Q: The target is ribonuclease VapC15 from Mycobacterium tuberculosis: MIVDTSVWIAYLSTSESLASRWLADRIAADSTVIVPEVVMMELLIGKTDEDTAALRRRLLQRFAIEPLAPVRDAEDAAAIHRRCRRGGDTVRSLIDCQVAAMALRIGVAVAHRDRDYEAIRTHCGLRTEPLF

The starting nanobody, numbered sequentially rather than by an antibody scheme, is: QWQLVESGGGLVQAGGSLRLSCTASGFTLSSFASGWYRQTAGNEREWVAFIFRKGLILYADSVKGRFTISRDNAKNTVYLQMNSLKPEDTAVYYCAASDLGGDGYRHWGQGTPVTVSS

The two are predicted to dock like this:
Amino acid sequence: MIVDTSVWIAYLSTSESLASRWLADRIAADSTVIVPEVVMMELLIGKTDEDTAALRRRLLQRFAIEPLAPVRDAEDAAAIHRRCRRGGDTVRSLIDCQVAAMALRIGVAVAHRDRDYEAIRTHCGLRTEPLF
Amino acid sequence: QWQLVESGGGLVQAGGSLRLSCTASGFTLSSFASGWYRQTAGNEREWVAFIFRKGLILYADSVKGRFTISRDNAKNTVYLQMNSLKPEDTAVYYCAASDLGGDGYRHWGQGTPVTVSS
Repeated sequence: MIVDTSVWIAYLSTSESLASRWLADRIAADSTVIVPEVVMMELLIGKTDEDTAALRRRLLQRFAIEPLAPVRDAEDAAAIHRRCRRGGDTVRSLIDCQVAAMALRIGVAVAHRDRDYEAIRTHCGLRTEPLF
Repeated sequence: QWQLVESGGGLVQAGGSLRLSCTASGFTLSSFASGWYRQTAGNEREWVAFIFRKGLILYADSVKGRFTISRDNAKNTVYLQMNSLKPEDTAVYYCAASDLGGDGYRHWGQGTPVTVSS
């Protein structure tokens, strides 16, 4: 399962949430956690200092970090965006489209706390685990 | 009013062991990622071991297999058991509590010196 940036931020937060408990349980069960490289980028470029970035990097390195497929995932992400827009939903994050393209290509669901993925589920058949 | 107070540092021979303790007051330590940094003279602090809010543990490669971090939530305390100490482990050790989900807020202890003699 791919875990989106929104769930990682919840996991790292000082507050308890459904997303934070869900991810903690998944890690404790040694269940598969896939980190797209673009999710890693988002987690390392946020409003964070170098020490926080270093700890976030080391945490993510415990899991399967997956690159985008060159060309294919970019083309598919653009097609996802266009399909959602034609269906009446403008996906705000292009990174969400890239994550969805990877998820559809490798046949996994996306765990998230971001409405964009539910729009992509509706229009493109993405499997999701919403954790609001 | 938030405080982190370290104890357990000192002088030890190479191959020896020390146990560091860090007790929080004014806040709940287990709500944060918490752990240990160290600093040698003239260098930046480097992280050593961390335990995340939900219990996941990370170690720096230089200490993996020799150091063990643990937390006692009832005592609001995080520990660092340091075994097989080397002269390279000589540093001031700092306890830290960090909000790794935010802007990098971090509260520091005052530090406890550790000297490992050959």

A: All structures and binding outcomes here are computed predictions, not measurements.

Q: The first mutant combines S31->R in the binder's CDR1 with I57->L in CDR2. S31 grazes target T14, and I57's backbone hydrogen-bonds to target R62. What does the pair do to binding?

A: It impairs predicted binding. Both positions keep their contacts, but binder L56 loses target L59 and binder L100 loses target T52, so the cost may be indirect.

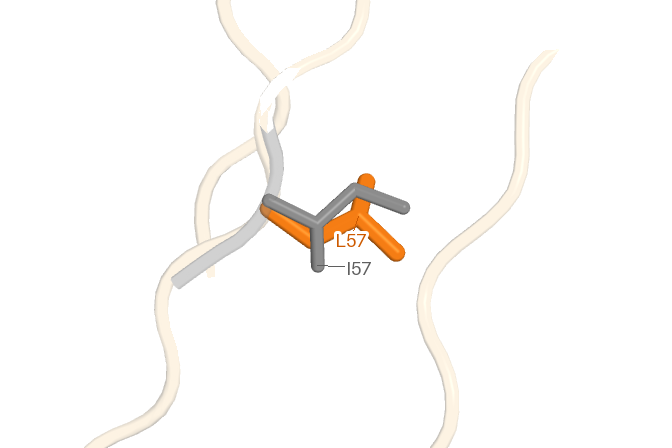
I57->L, with no target residue near enough to draw; close-ups show old side chains in gray, new ones in orange and target residues in blue. These views use one predicted model apiece and draw its polar contacts as dashes; the discussion ignores those that don't recur across predictions.

Q: Does S31->R alone, beside target T14, improve or worsen predicted binding?

A: Neither; it looks neutral in the prediction, so the starting design stays. Arginine also only brushes T14. This points to I57->L, alone or in combination, as the source of the previous loss.

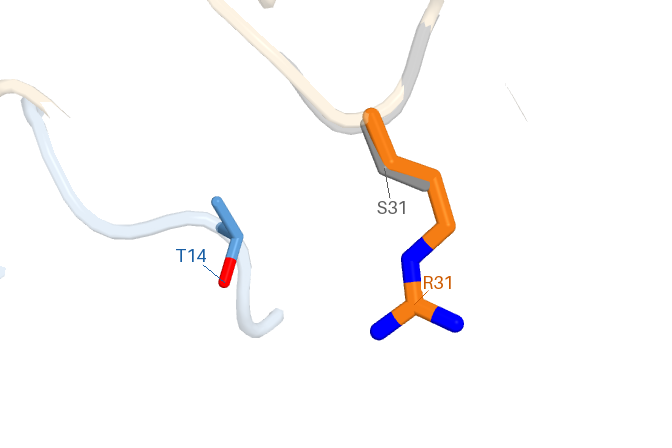
S31->R beside target T14.

Q: Tell me whether S31->R, F32->Y, K54->D and L56->F together affect binding. Binder S31 grazes target T14 and F32 rests against it. K54 touches target Y11 and A24 and forms a salt bridge with E16, while L56 meets target L59.

A: They seem to: predicted binding improves, making this the best design so far. R31 and Y32 keep the old contacts. D54 trades the salt bridge for a hydrogen bond to target Y11, and the larger F56 spans target I27, L59 and R62. Fuller coverage of that largely hydrophobic helical patch plausibly helps, though no single substitution can be credited.

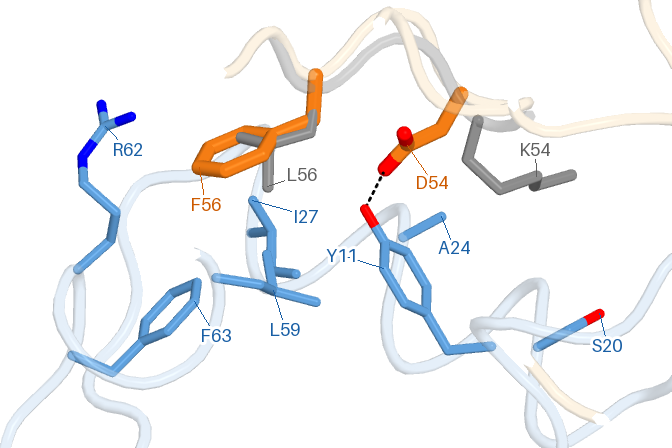
K54->D and L56->F with target Y11, A24, I27, L59 and R62.

Q: Would a mutant with D54->N, F56->L, G101->A and R106->S be predicted to bind better or worse than that design? D54 and F56 make the contacts just described. In CDR3, G101 shares a backbone hydrogen bond with target L12, and R106 pairs with target D49 and hydrogen-bonds to T52.

A: Worse, by prediction. N54 preserves aspartate's contacts, and A101 keeps its bond while adding packing against target L12 and S13. However, L56 reaches only target I27, and S106 has no lasting partner. Losing the ring and the salt bridge may explain the decline.

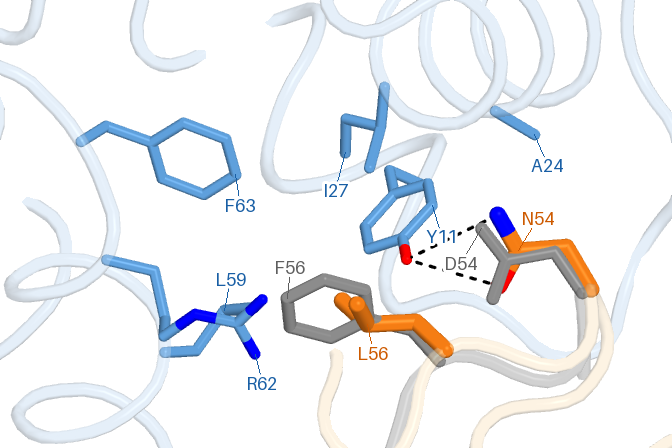
F56->L and D54->N with target Y11, A24, I27, L59 and R62.

Q: Binder L58 lies against target R58 and L59. How does binding fare with L58->D?

A: It is predicted to weaken greatly, even though D58 forms salt bridges with target R58 and R62. Leucine's packing disappears, and binder D54 loses its bond to target Y11. The new charge pairs probably cannot repay the cost of stripping water from a carboxylate and giving up nonpolar contact.

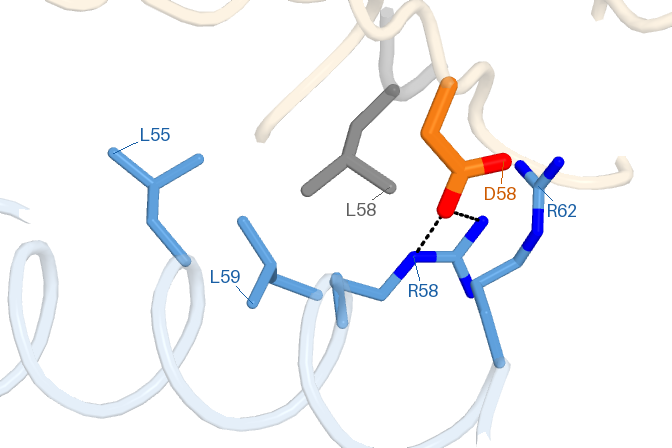
L58->D among target L55, R58, L59 and R62.

Q: What's the likely effect of R31->T, R53->G, D54->G and G102->P? Binder R53 bonds to the backbone of target S13 and S15, touches T14 and pairs with E16. D54 engages target Y11 and A24, while R31 and G102 skim target T14 and R56, respectively.

A: A predicted loss in binding. G53 makes a backbone bond to target Y11 and P102 meets target I9, but T31 and G54 make only glancing contacts. Removing two polar CDR2 side chains probably outweighs the gains.

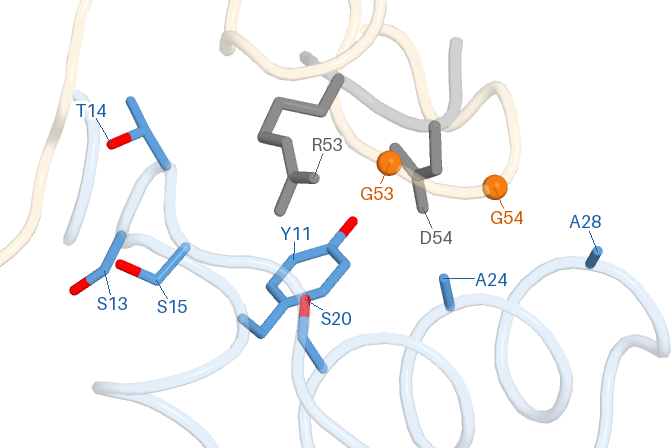
R53->G and D54->G with target Y11, S13, T14, S15 and A24.

Q: Explain what I57->L with Y105->S does. Binder I57 has its backbone bond to target R62, and Y105 has no persistent target contact.

A: The pair enhances predicted binding, and both are carried forward. L57 keeps the bond and S105 finds no steady partner, so the contacts don't explain the gain. Since I57->L also appears in a losing mutant, either Y105->S or the changed background may matter.

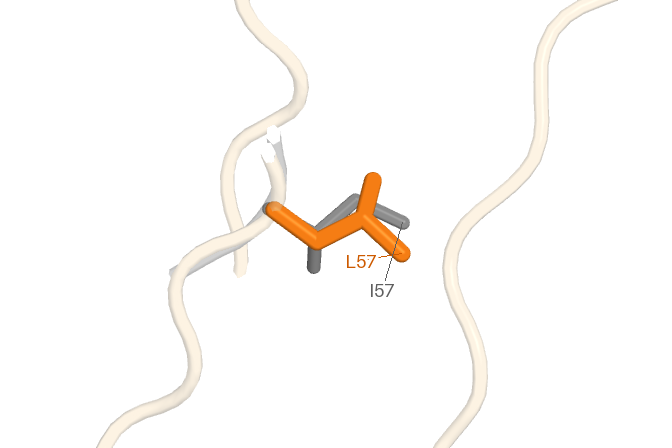
I57->L, with no target residue within drawing distance.

Q: Binder S98, in CDR3, has no stable contact with the target. Can you tell me whether S98->L is expected to improve or worsen binding?

A: It improves predicted binding slightly, giving a new best design so far. L98 brushes target T52 and L55. Binder Y37 and L100 gain hydrogen bonds to the target backbone, while Y59 and D61 lose their links to target R58. A small resettling of the interface may account for the modest gain.

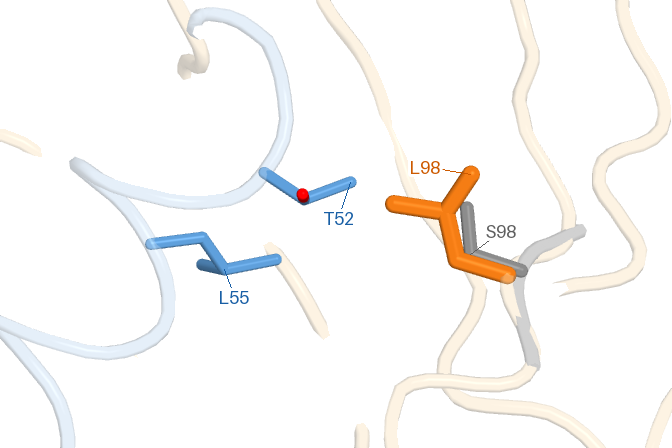
S98->L near target T52 and L55.

Q: Do L100->D and G102->W affect binding? Binder L100 nestles among target L12, T52 and L55, with backbone bonds to L12 and R56. G102 just reaches target S13 and K47.

A: They seem to: predicted binding falls sharply. W102 gains packing against target T5, I9 and L43 and a backbone bond to R56, but D100 retains only a faint touch on target L12. A charge probably suits this leucine-lined site poorly, although tryptophan's bulk could also be responsible.

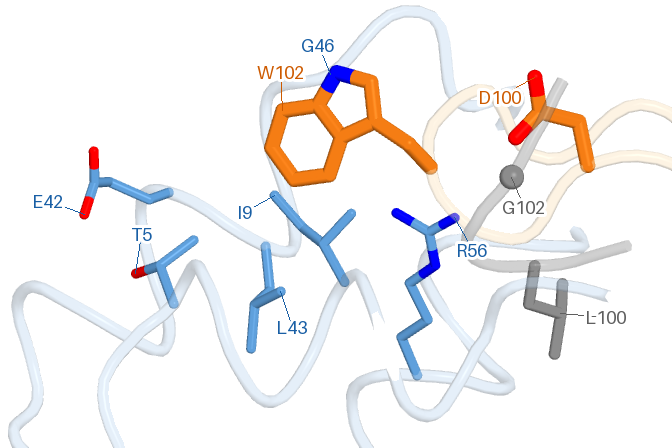
G102->W and L100->D, with the old binder overlaid on the new pose, near target T5, I9, L43 and R56.

Q: Would R31->S, Y32->F, D54->K and F56->L be expected to make a better or worse binder than the best design so far? They restore starting residues where R31 and Y32 adjoin target T14, D54 bonds to target Y11, and F56 covers target I27, L59 and R62.

A: Worse, in the prediction. K54 regains the salt bridge to target E16 but lacks the Y11 bond, and L56 touches only target R62. CDR1 contacts change little, again suggesting that the CDR2 pair matters more.

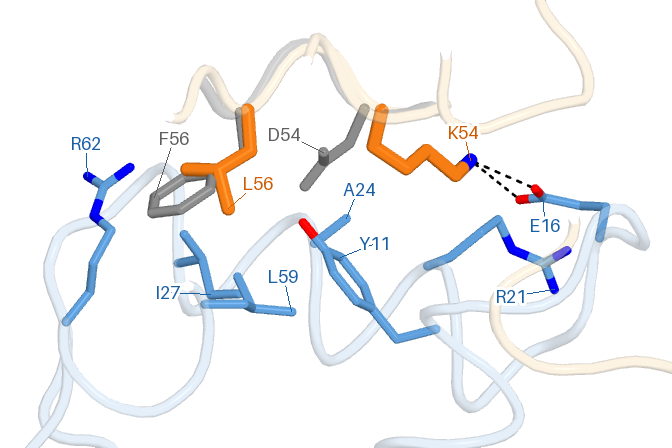
F56->L and D54->K with target Y11, E16, I27, L59 and R62.

Q: Binder F50 sits against target L55. How does binding come through F50->E?

A: It is expected to weaken. E50 still reaches L55, but the binder's framework residues Y37 and W47 lose target D51 and A54, respectively. Glutamate is probably a poor partner for leucine and may unsettle the neighboring aromatics.

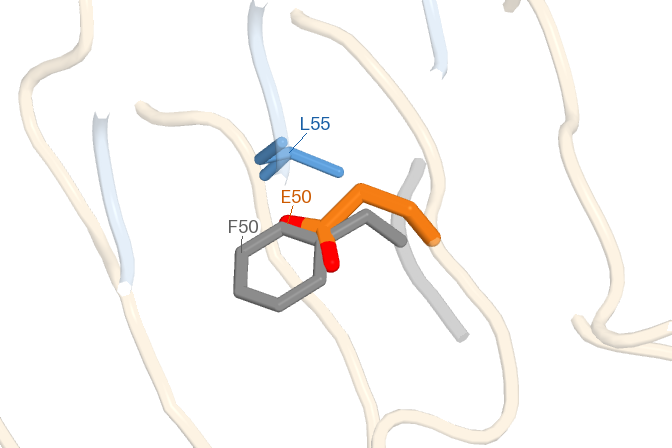
F50->E beside target L55.

Q: What's the likely effect of F50->W, D99->T, G101->T and R106->Y? In that order, the old residues touch target L55, touch T14, bond to L12's backbone and pair with D49.

A: A large predicted loss. W50 keeps target L55, and Y106 contacts target D49, D51 and T52, but without a salt bridge. T99 hardly reaches target T14, and T101 leans on target S13 instead of bonding to L12. A branched residue replacing glycine may distort CDR3, though the four effects cannot be separated.

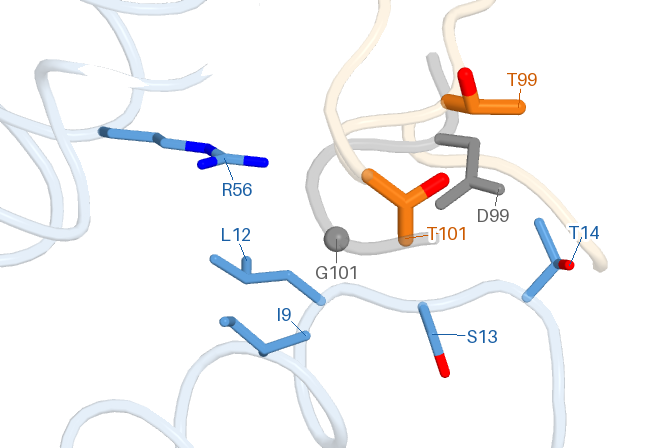
G101->T and D99->T near target L12, S13 and T14.

Q: Explain what R53->G with G102->P does. Binder R53 now bonds to the backbone of target T14 and S15 and pairs with E16; G102 skims target S13 and K47.

A: It impairs predicted binding. P102 again meets target I9, while G53 has no lasting contact. D54 is retained this time, so losing arginine's hold on the target loop may be enough, although proline could also contribute.

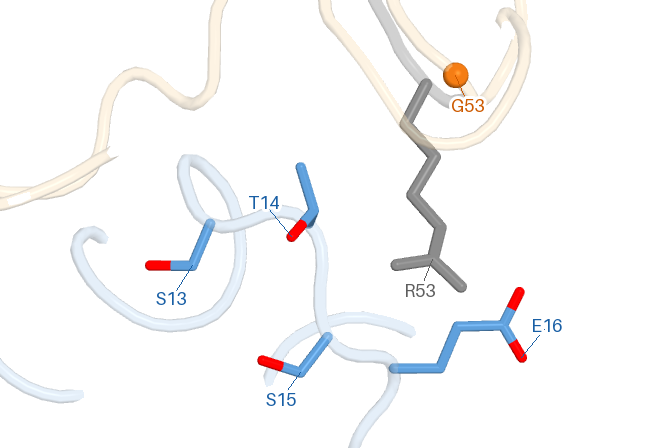
R53->G beside target S13, T14, S15 and E16.

Q: Are L58->Q and L100->M expected to improve or worsen binding? Binder L58 lies against target R58, L59 and R62, and L100 against target L12, T52 and L55.

A: They greatly worsen predicted binding. Q58 hydrogen-bonds to target R58 but loses L59 and R62. M100 keeps much of the packing, yet loses the backbone bond to target L12. As with L58->D, a polar residue at binder position 58 looks costly, though methionine may share the blame.

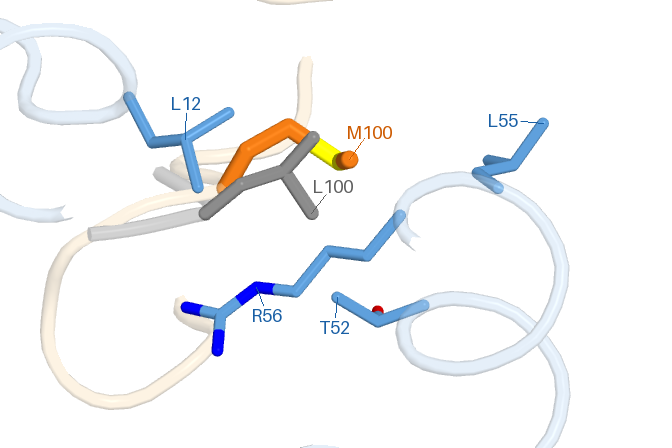
L100->M among target L12, T52, L55 and R56.

Q: Which design comes out best overall?

A: The one carrying S31->R, F32->Y, K54->D, L56->F, I57->L, S98->L and Y105->S. It has a confidently modelled interface and is predicted to bind far better than the start: QWQLVESGGGLVQAGGSLRLSCTASGFTLSRYASGWYRQTAGNEREWVAFIFRDGFLLYADSVKGRFTISRDNAKNTVYLQMNSLKPEDTAVYYCAALDLGGDGSRHWGQGTPVTVSS

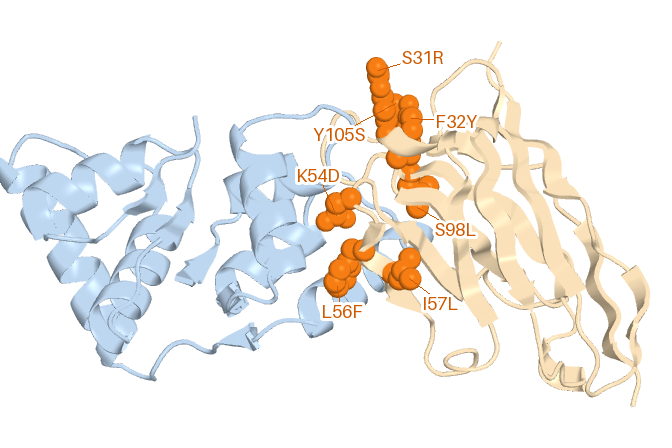
The final complex, with the target pale blue, the binder pale orange and side chains that differ from the start as orange spheres.

Q: What does this target want from a binder?

A: The predictions favor hydrophobic side chains against its helices: binder F50, F56, L58 and L100 covering target L12, I27, L55 and L59. Single substitutions support F50 and L58, and a slight benefit from L98; the evidence for F56 and L100 comes from combined changes.

Around that core, grouped substitutions suggest a preference for specific polar partners: binder R53 for the target loop around E16, D54 for target Y11, R106 for target D49, and a small G101 bonding to target L12's backbone. Position 31 accepts serine or arginine.

The predictions disfavor acidic or polar replacements in the hydrophobic core, even when they create salt bridges, as well as combinations that strip away R53 or R106.